# Mutating a minibinder against a GyrI-like protein

The target is a GyrI-like domain-containing protein from a Chloroflexota bacterium. Its site combines a helical face, several strand residues and the neighboring loops.

Target sequence: MSLIRWMPVTRAAVIHAVTTHAELVGAFAQIYPAVWDALQEQGPPQLGEVIAVYHSISDDELVLSAGMEVEEDFEPLEPLALLELGGCEAGVIDHFGPYLFDDFRRTQATLEAELTGLGRTPTGMVIERYLTMPDAEPDQSKWHTEIWLPLA

The 66-residue starting binder: QELLGYIIYLLAELKKIKEDDDDPDEIKTVRIVMDDGEVYTFEVYPGETTSEIFERFIEAMEEILQ

A model of the two together, with the target as the first chain:
């Protein structure tokens, strides 16, 4: 599997937030229902995957956007914002298992080490695409997340 | 264990419930396989808002995961 792929242009309807590690799950619990409700009020549009985008990860602070991929022609209204992603080369790695922040960071670190070995530098943005979950797949050990690191 | 995975799973299941809603008076169920392999069955009642569903879900999961 290639570590570097062209990430297609991806549009998402999101809510932006700044939070802490301790408050992260609470923030997601507020954001995702709000995104869902706002999307239902606007149609709903055809929806893609659930995503989270970290613009910054530090010990003290997480700057993020969370929401859902949307179709090409959809224009979100307040409280949603449009986030355009991809249209660039990106490092990519598959993660299988429960959605745990620290486990994702370990998988991300593996990808970053490989990219450094190839002489490539991520921008610092981290895109998590949650590709789970057929109706028949409640087993979280089988949940699939793509982690994309856009490249400079 | 963090609740993020369960939150995202419920959102995906609500998407399916909304798209296939052929009986709006029916109680819908969501089956969640926990880390330890136990299955938790969560009910979604007719007329609940998304916020009500998630609020009940978070409370239930916090009790189970404690």
């Amino acid at each position: 599997m290639s570590l570097i792929r062209w990430m297609p242009v991806t549009r998402a309807a999101v809510i932006h937030a700044v939070t802490t590690h301790a408050e992260l799950v609470g923030a997601f619990a507020q954001i995702y229902p709000a995104v869902w409700d706002a999307l239902q009020e606007q149609g709903p549009p055809q929806l893609g995957e659930v995503i989270a985008v970290y613009h910054s990860i530090s010990d003290d602070e997480l700057v993020l956007s969370a929401g859902m991929e949307v179709e090409e022609d959809f224009e979100p209204l307040e409280p949603l914002a449009l986030l355009e992603l991809g249209g660039c080369e990106a490092g990519v790695i598959d993660h299988f298992g429960p959605y745990l922040f620290d486990d994702f960071r370990r998988t991300q670190a593996t990808l970053e080490a490989e990219l450094t070995g190839l002489g490539r530098t991520p921008t610092g943005m981290v895109i998590e695409r949650y590709l789970t979950m057929p109706d028949a797949e409640p087993d979280q050990s089988k949940w699939h997340t793509e982690i994309w690191l856009p490249l400079a | 264990q963090e609740l993020l995975g369960y939150i995202i799973y419920l959102l995906a299941e609500l998407k399916k419930i909304k798209e296939d809603d052929d009986d709006p008076d029916e109680i819908k169920t969501v089956r969640i396989v926990m880390d330890d392999g136990e299955v938790y069955t969560f009910e979604v009642y007719p007329g609940e808002t998304t916020s009500e569903i998630f609020e009940r879900f978070i409370e239930a999961m916090e009790e189970i995961l404690q």

The binder's first helix lies along target Phe28, Tyr32 and Trp36 and reaches Tyr99 and Trp143. Its first strand meets the target loop around Pro138, and its second helix covers target Pro33. Every structure and binding outcome here is predicted from a modeled interface, not measured.

## Phenylalanine 54 to tyrosine

The predicted binding outcome, compared with the start, is a large gain. On the second helix, either ring rests against target Pro33. The new contacts appear on the first helix, where binder Leu4 and Ile7 reach target Val25, and Ile7 also meets target Phe28. The added hydroxyl may therefore act indirectly, by shifting how the binder sits. This variant becomes the working design.

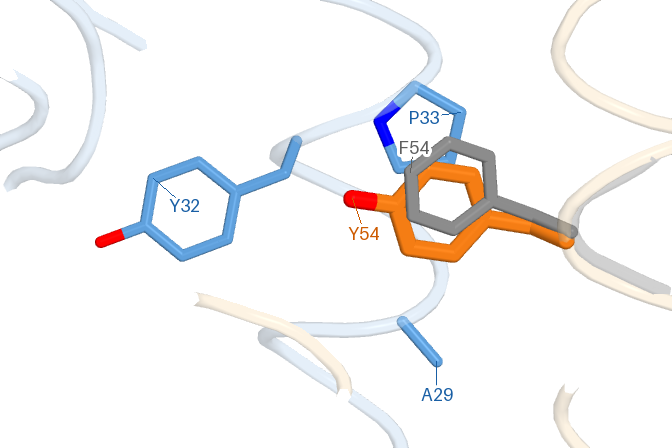
Phenylalanine 54 (gray) to tyrosine (orange), with target Ala29, Tyr32 and Pro33 in blue. Only one of the repeated predictions is pictured each time, with dashes for its possible hydrogen bonds; some don't hold up in repeat predictions, and the text doesn't count them.

## Leucine 11 to alanine, lysine 16 to arginine, tyrosine 54 to phenylalanine

With these mutations, predicted affinity rises. On the first helix, the smaller Ala11 keeps target Tyr32 and Val50 but gives up Trp36 and Met68. Binder Arg16 trades hydrogen bonds to the target backbone for packing against Asp135 and Ala136. The restored Phe54 touches target Tyr32, and binder Lys15 gains a salt bridge to target Glu49. No single mutation can take the credit, and all three carry forward.

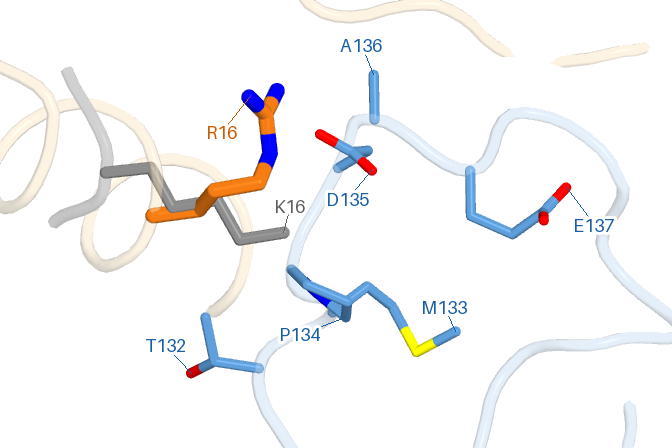
Lysine 16 to arginine, beside target Thr132 through Glu137.

## Tyrosine 6 to arginine, arginine 16 to histidine, valine 33 to arginine

Mutated this way, the binder is expected to bind less strongly than the working design. Replacing first-helix Tyr6 costs a hydrogen bond to target Gln140 and packing against Trp143, while the shorter His16 reaches only target Pro134. Binder Arg33 keeps the strand's backbone hydrogen bonds, which need no particular side chain.

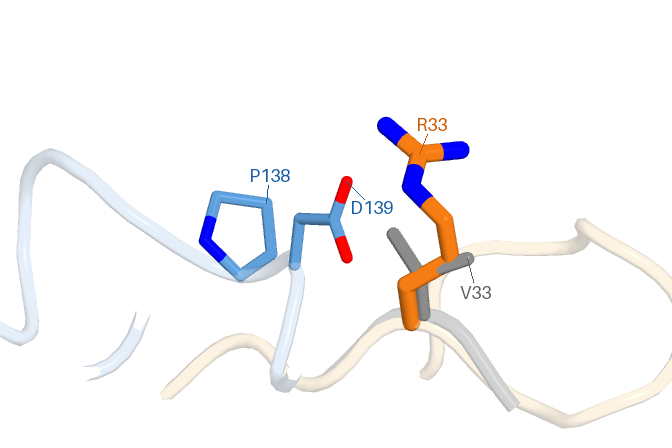
Valine 33 to arginine, beside target Pro138 and Asp139.

## Glutamate 13 to valine, glutamate 19 to glutamine, arginine 31 to histidine

Against the working design, the computed outcome is a loss. Binder Val13 and His31 settle against target Ala136 and Pro138, which their predecessors only grazed. However, binder Arg16 loses that same Ala136 and Lys15 loses packing against target Gly48, so the new contacts may displace more useful ones.

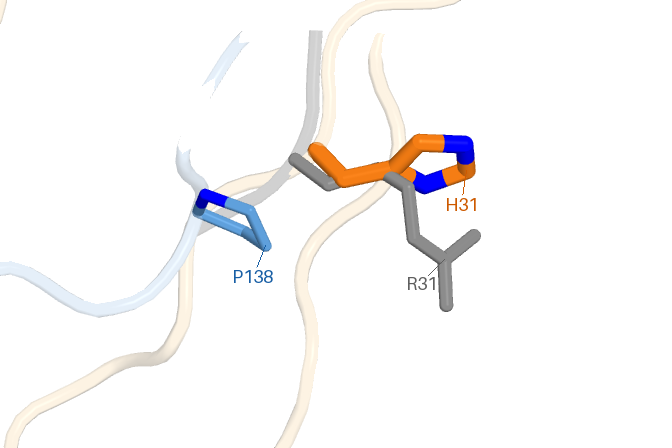
Arginine 31 to histidine, next to target Pro138.

## Leucine 14 to tryptophan, arginine 16 to glutamine, isoleucine 32 to arginine

Predicted affinity falls sharply. In the working design, these positions touch target Trp36, the loop around Asp135, and Gln140, respectively. The variant cannot be placed reliably on the target, so its contacts offer no explanation.

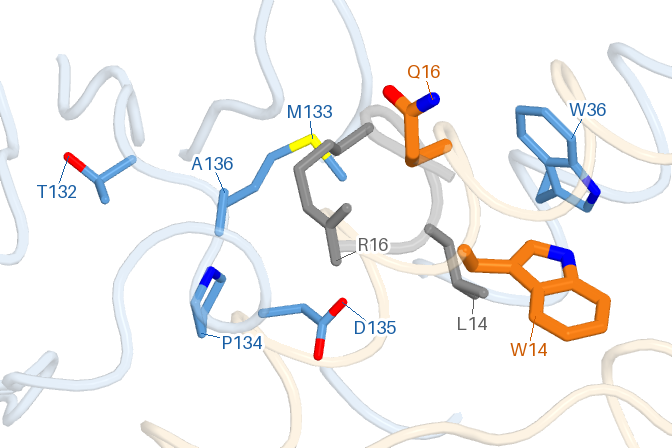
Arginine 16 to glutamine and leucine 14 to tryptophan, with target Trp36 and Thr132 through Ala136.

## Lysine 15 to isoleucine, arginine 16 to glutamine, glutamate 19 to valine

This variant is predicted to bind less strongly. Binder Lys15 lays its long chain against target Trp36, Leu47 and Met68, hydrogen-bonds to Gly48 and Thr132, and pairs with Glu49. Isoleucine, shorter and without an amine, keeps only Trp36, which plausibly contributes to the loss.

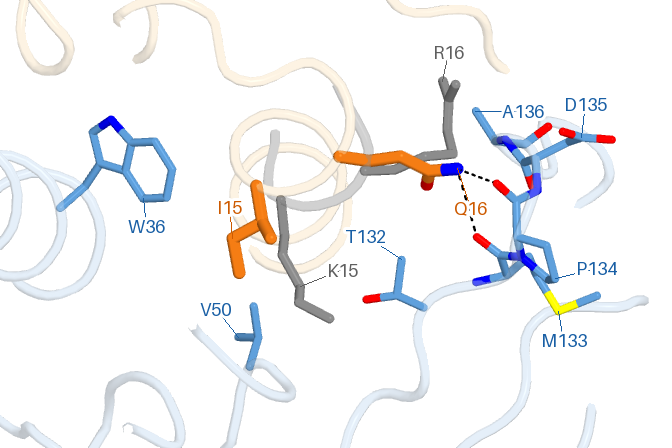
Lysine 15 to isoleucine and arginine 16 to glutamine, near target Trp36, Val50 and Pro134.

## Glutamate 13 to isoleucine, valine 33 to methionine, phenylalanine 54 to isoleucine

The modeled outcome is a large loss. Binder Met33 reproduces valine's contacts, and Ile13 leans on target Ala136. Binder Ile54 loses target Tyr32, perhaps for want of an aromatic ring, and the Lys15 salt bridge also disappears.

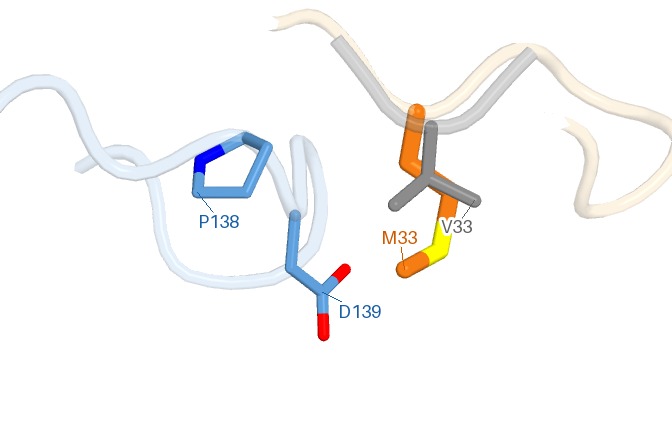
Valine 33 to methionine, beside target Pro138 and Asp139.

## Isoleucine 7 to valine, lysine 18 to arginine, glutamate 19 to alanine

With these first-helix mutations, predicted affinity stays about where it was. Val7 still meets target Phe28 and Ala29, and Arg18 keeps target Trp36 while losing a hydrogen bond to Gln40. Both swaps are conservative, and binder Glu19 has little contact to lose, which may explain the tolerance. The working design is unchanged.

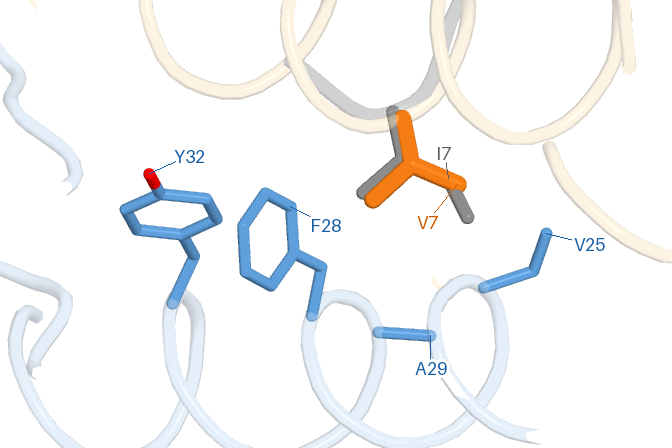
Isoleucine 7 to valine, among target Val25, Phe28, Ala29 and Tyr32.

## Alanine 12 to leucine, lysine 18 to arginine, serine 51 to isoleucine

So mutated, the binder is expected to bind about as strongly. Binder Leu12 fills space against target Val50 and Tyr130, but positions 18 and 51 give up hydrogen bonds to target Gln40 and Asp37, and some first-helix packing disappears. Gains and losses may cancel, and nothing carries forward.

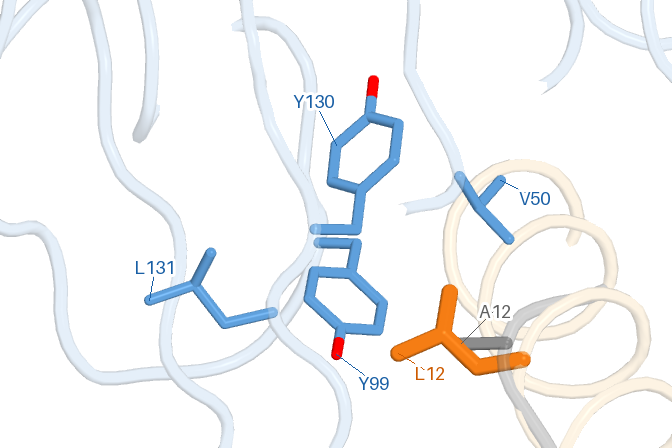
Alanine 12 to leucine, near target Val50, Tyr99 and Tyr130.

## Tyrosine 9 to leucine

The predicted result of this single mutation is a large loss. From the first helix, Tyr9 contacts target Tyr99 and Trp143 and hydrogen-bonds to the backbone of Glu137. Leucine retains only Trp143, suggesting that it takes a long aromatic side chain with a polar tip to bridge these loops.

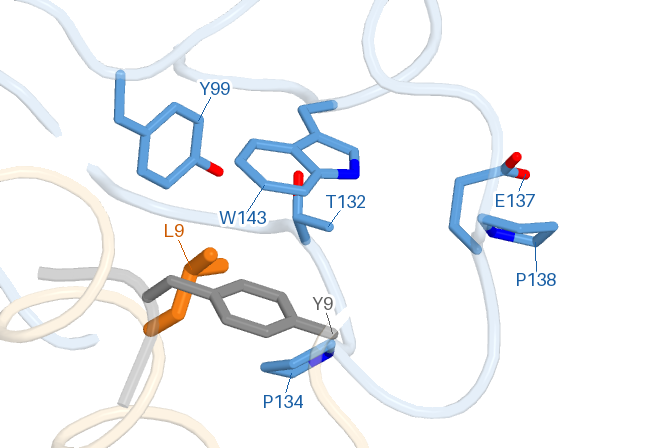
Tyrosine 9 to leucine, among target Tyr99, Glu137 and Trp143.

## Alanine 11 to valine, leucine 14 to tyrosine, arginine 16 to tyrosine

Computed affinity falls steeply. Binder positions 11 and 14 keep their partners, while Tyr16 shifts toward target Pro134. Elsewhere, binder Lys15 loses its salt bridge and Phe54 loses target Tyr32, so the added bulk may disturb the surrounding fit.

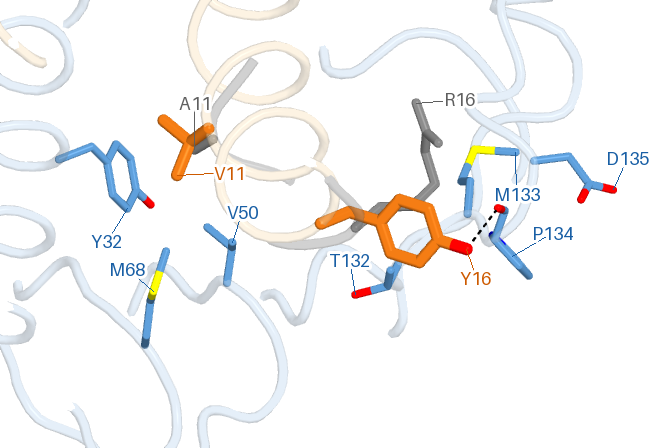
Arginine 16 to tyrosine and alanine 11 to valine, with target Tyr32, Val50, Thr132 and Pro134.

## Isoleucine 32 to tyrosine

With this strand mutation, the binder is predicted to bind less strongly. Binder Ile32 sits against target Gln140, whereas tyrosine merely brushes target Pro138. The larger, flat ring seems to fit poorly beside this loop.

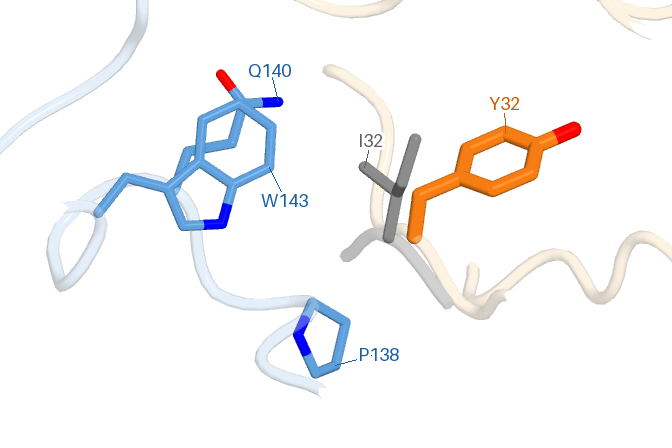
Isoleucine 32 to tyrosine, near target Pro138, Gln140 and Trp143.

## Glutamine 1 to isoleucine, glutamate 13 to phenylalanine, arginine 31 to lysine

Relative to the working design, the modeled outcome is a large loss. All three original residues make only glancing contact. Binder Phe13 now presses on target Pro134 and Asp135, and binder Arg16 gains a salt bridge to Asp135, but binder Tyr9 loses target Tyr99. These shifts do not clearly explain so large a drop.

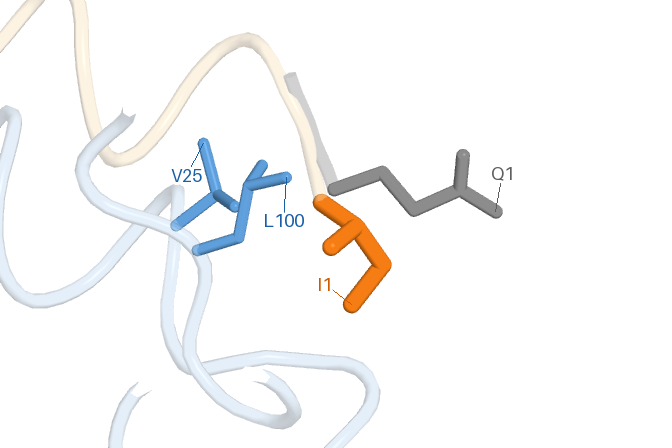
Glutamine 1 to isoleucine, beside target Val25 and Leu100.

## Lysine 15 to threonine, threonine 50 to alanine, phenylalanine 54 to alanine

With these smaller side chains, predicted affinity falls. Binder Thr15 keeps some packing but none of lysine's polar contacts, and Ala54 no longer reaches target Tyr32. New hydrogen bonds from the second helix's backbone to target Asp37 apparently do not compensate.

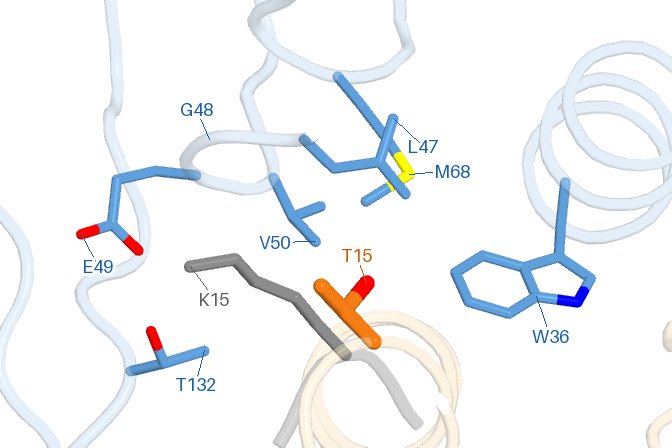
Lysine 15 to threonine, among target Trp36, Leu47, Glu49 and Met68.

## Glutamate 2 to leucine, glycine 5 to phenylalanine, lysine 18 to isoleucine

This variant is expected to bind far less strongly, and no dependable bound arrangement emerges. In the working design, Gly5 forms a backbone hydrogen bond with target Tyr99, and Lys18 bonds to target Gln40. A ring in place of glycine could block that close approach, though the mutation is not tested alone.

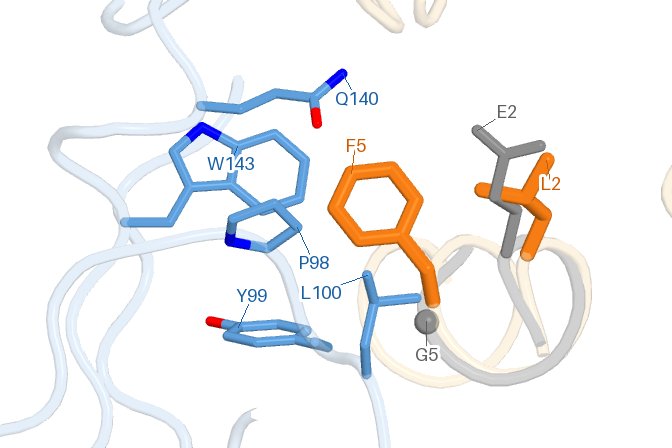
Glycine 5 to phenylalanine and glutamate 2 to leucine, near target Tyr99, Leu100 and Trp143.

## Leucine 4 to aspartate, leucine 14 to methionine, isoleucine 32 to leucine

The predicted outcome against the working design is a gain. Near the start of the first helix, Asp4 loses target Leu24 but keeps Val25 and Phe28, adding a hydrogen bond to the Val25 backbone that leucine's side chain cannot make. Binder Met14 stays on target Trp36, and Leu32 moves from target Gln140 to Trp143, a plausible partner for a nonpolar chain. Although binder Lys15 loses its salt bridge, the three mutations together give the new working design.

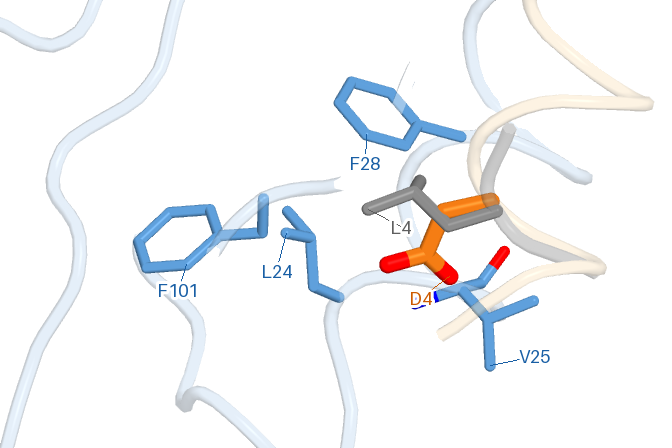
Leucine 4 to aspartate, beside target Leu24, Val25 and Phe28.

## Isoleucine 7 to valine, alanine 11 to glycine, arginine 31 to leucine

Predicted affinity falls sharply, and the binder's placement becomes uncertain. Binder Val7 is tolerated in an earlier combination, and Arg31 hardly touches the target. Suspicion therefore falls on Gly11, which removes the methyl group facing target Tyr32 and Val50 and may loosen the helix.

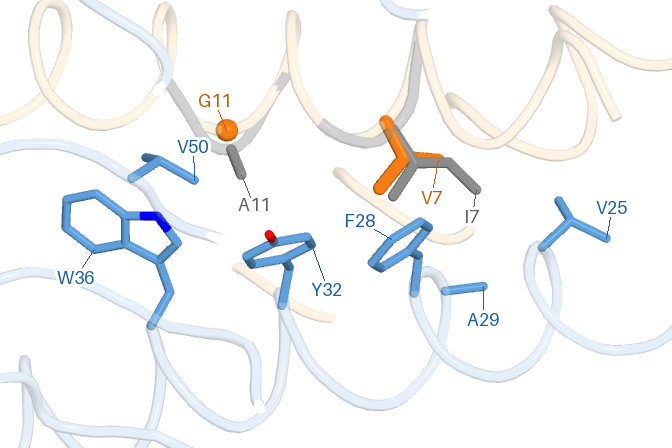
Isoleucine 7 to valine and alanine 11 to glycine, overlaid on the earlier design's pose, with target Phe28, Tyr32 and Val50.

## Aspartate 4 to arginine, lysine 15 to threonine, phenylalanine 54 to lysine

So mutated, the binder is predicted to bind far less strongly. The original residues engage target Val25, Trp36 and Pro33, respectively. Placing positive charges at positions 4 and 54, against largely nonpolar surfaces, may be costly, but there is no reliable complex to confirm it.

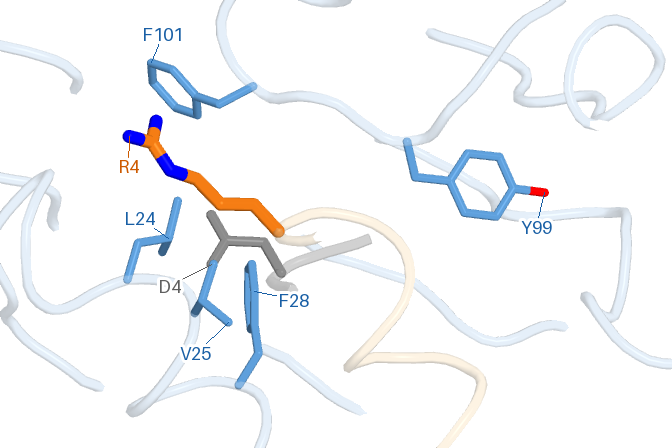
Aspartate 4 to arginine, near target Val25, Phe28 and Tyr99.

## What this target wants from a binder

The best design is the variant that introduces Asp4, Met14 and Leu32 while inheriting Ala11 and Arg16. It is predicted to bind far more strongly than the start, with a confidently modeled interface.

Final sequence: QELDGYIIYLAAEMKRIKEDDDDPDEIKTVRLVMDDGEVYTFEVYPGETTSEIFERFIEAMEEILQ

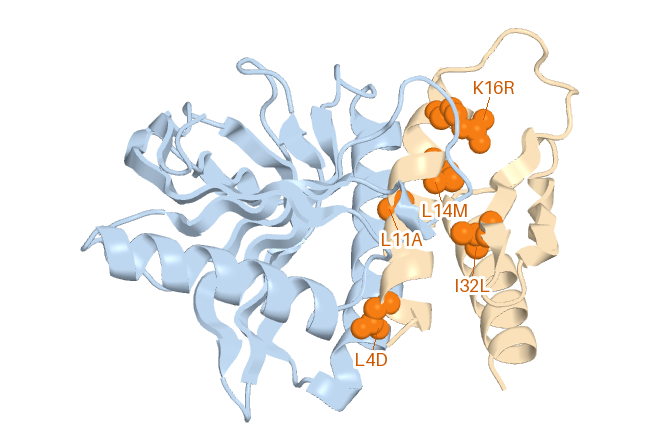
The final complex, with the target pale blue, the binder pale orange and side chains that differ from the start as orange spheres.

The predictions favor a first helix that carries most of the interface. The clearest case is binder Tyr9, whose ring and hydroxyl link target Tyr99, Trp143 and Glu137. Grouped mutations suggest, less firmly, aspartate at binder position 4, glycine at 5, tyrosine at 6, alanine at 11, aliphatic or methionine side chains at 7 and 14, and long basic ones at 15 and 16.

On the strand, they favor an aliphatic residue at 32, beside the backbone hydrogen bonds from position 33 to target Pro138 and Gln140. On the second helix, they favor an aromatic ring at 54 over target Pro33, with binder Thr50 and Ser51 bonding to target Asp37. Tyrosine beats phenylalanine at 54 in the only isolated comparison, although the best design carries phenylalanine.

The predictions argue directly against leucine at 9 and tyrosine at 32. With less certainty, they also disfavor bulk at 5, glycine at 11, hydrophobic residues at 13, aromatic ones at 14, shorter side chains at 15, and losing the ring at 54.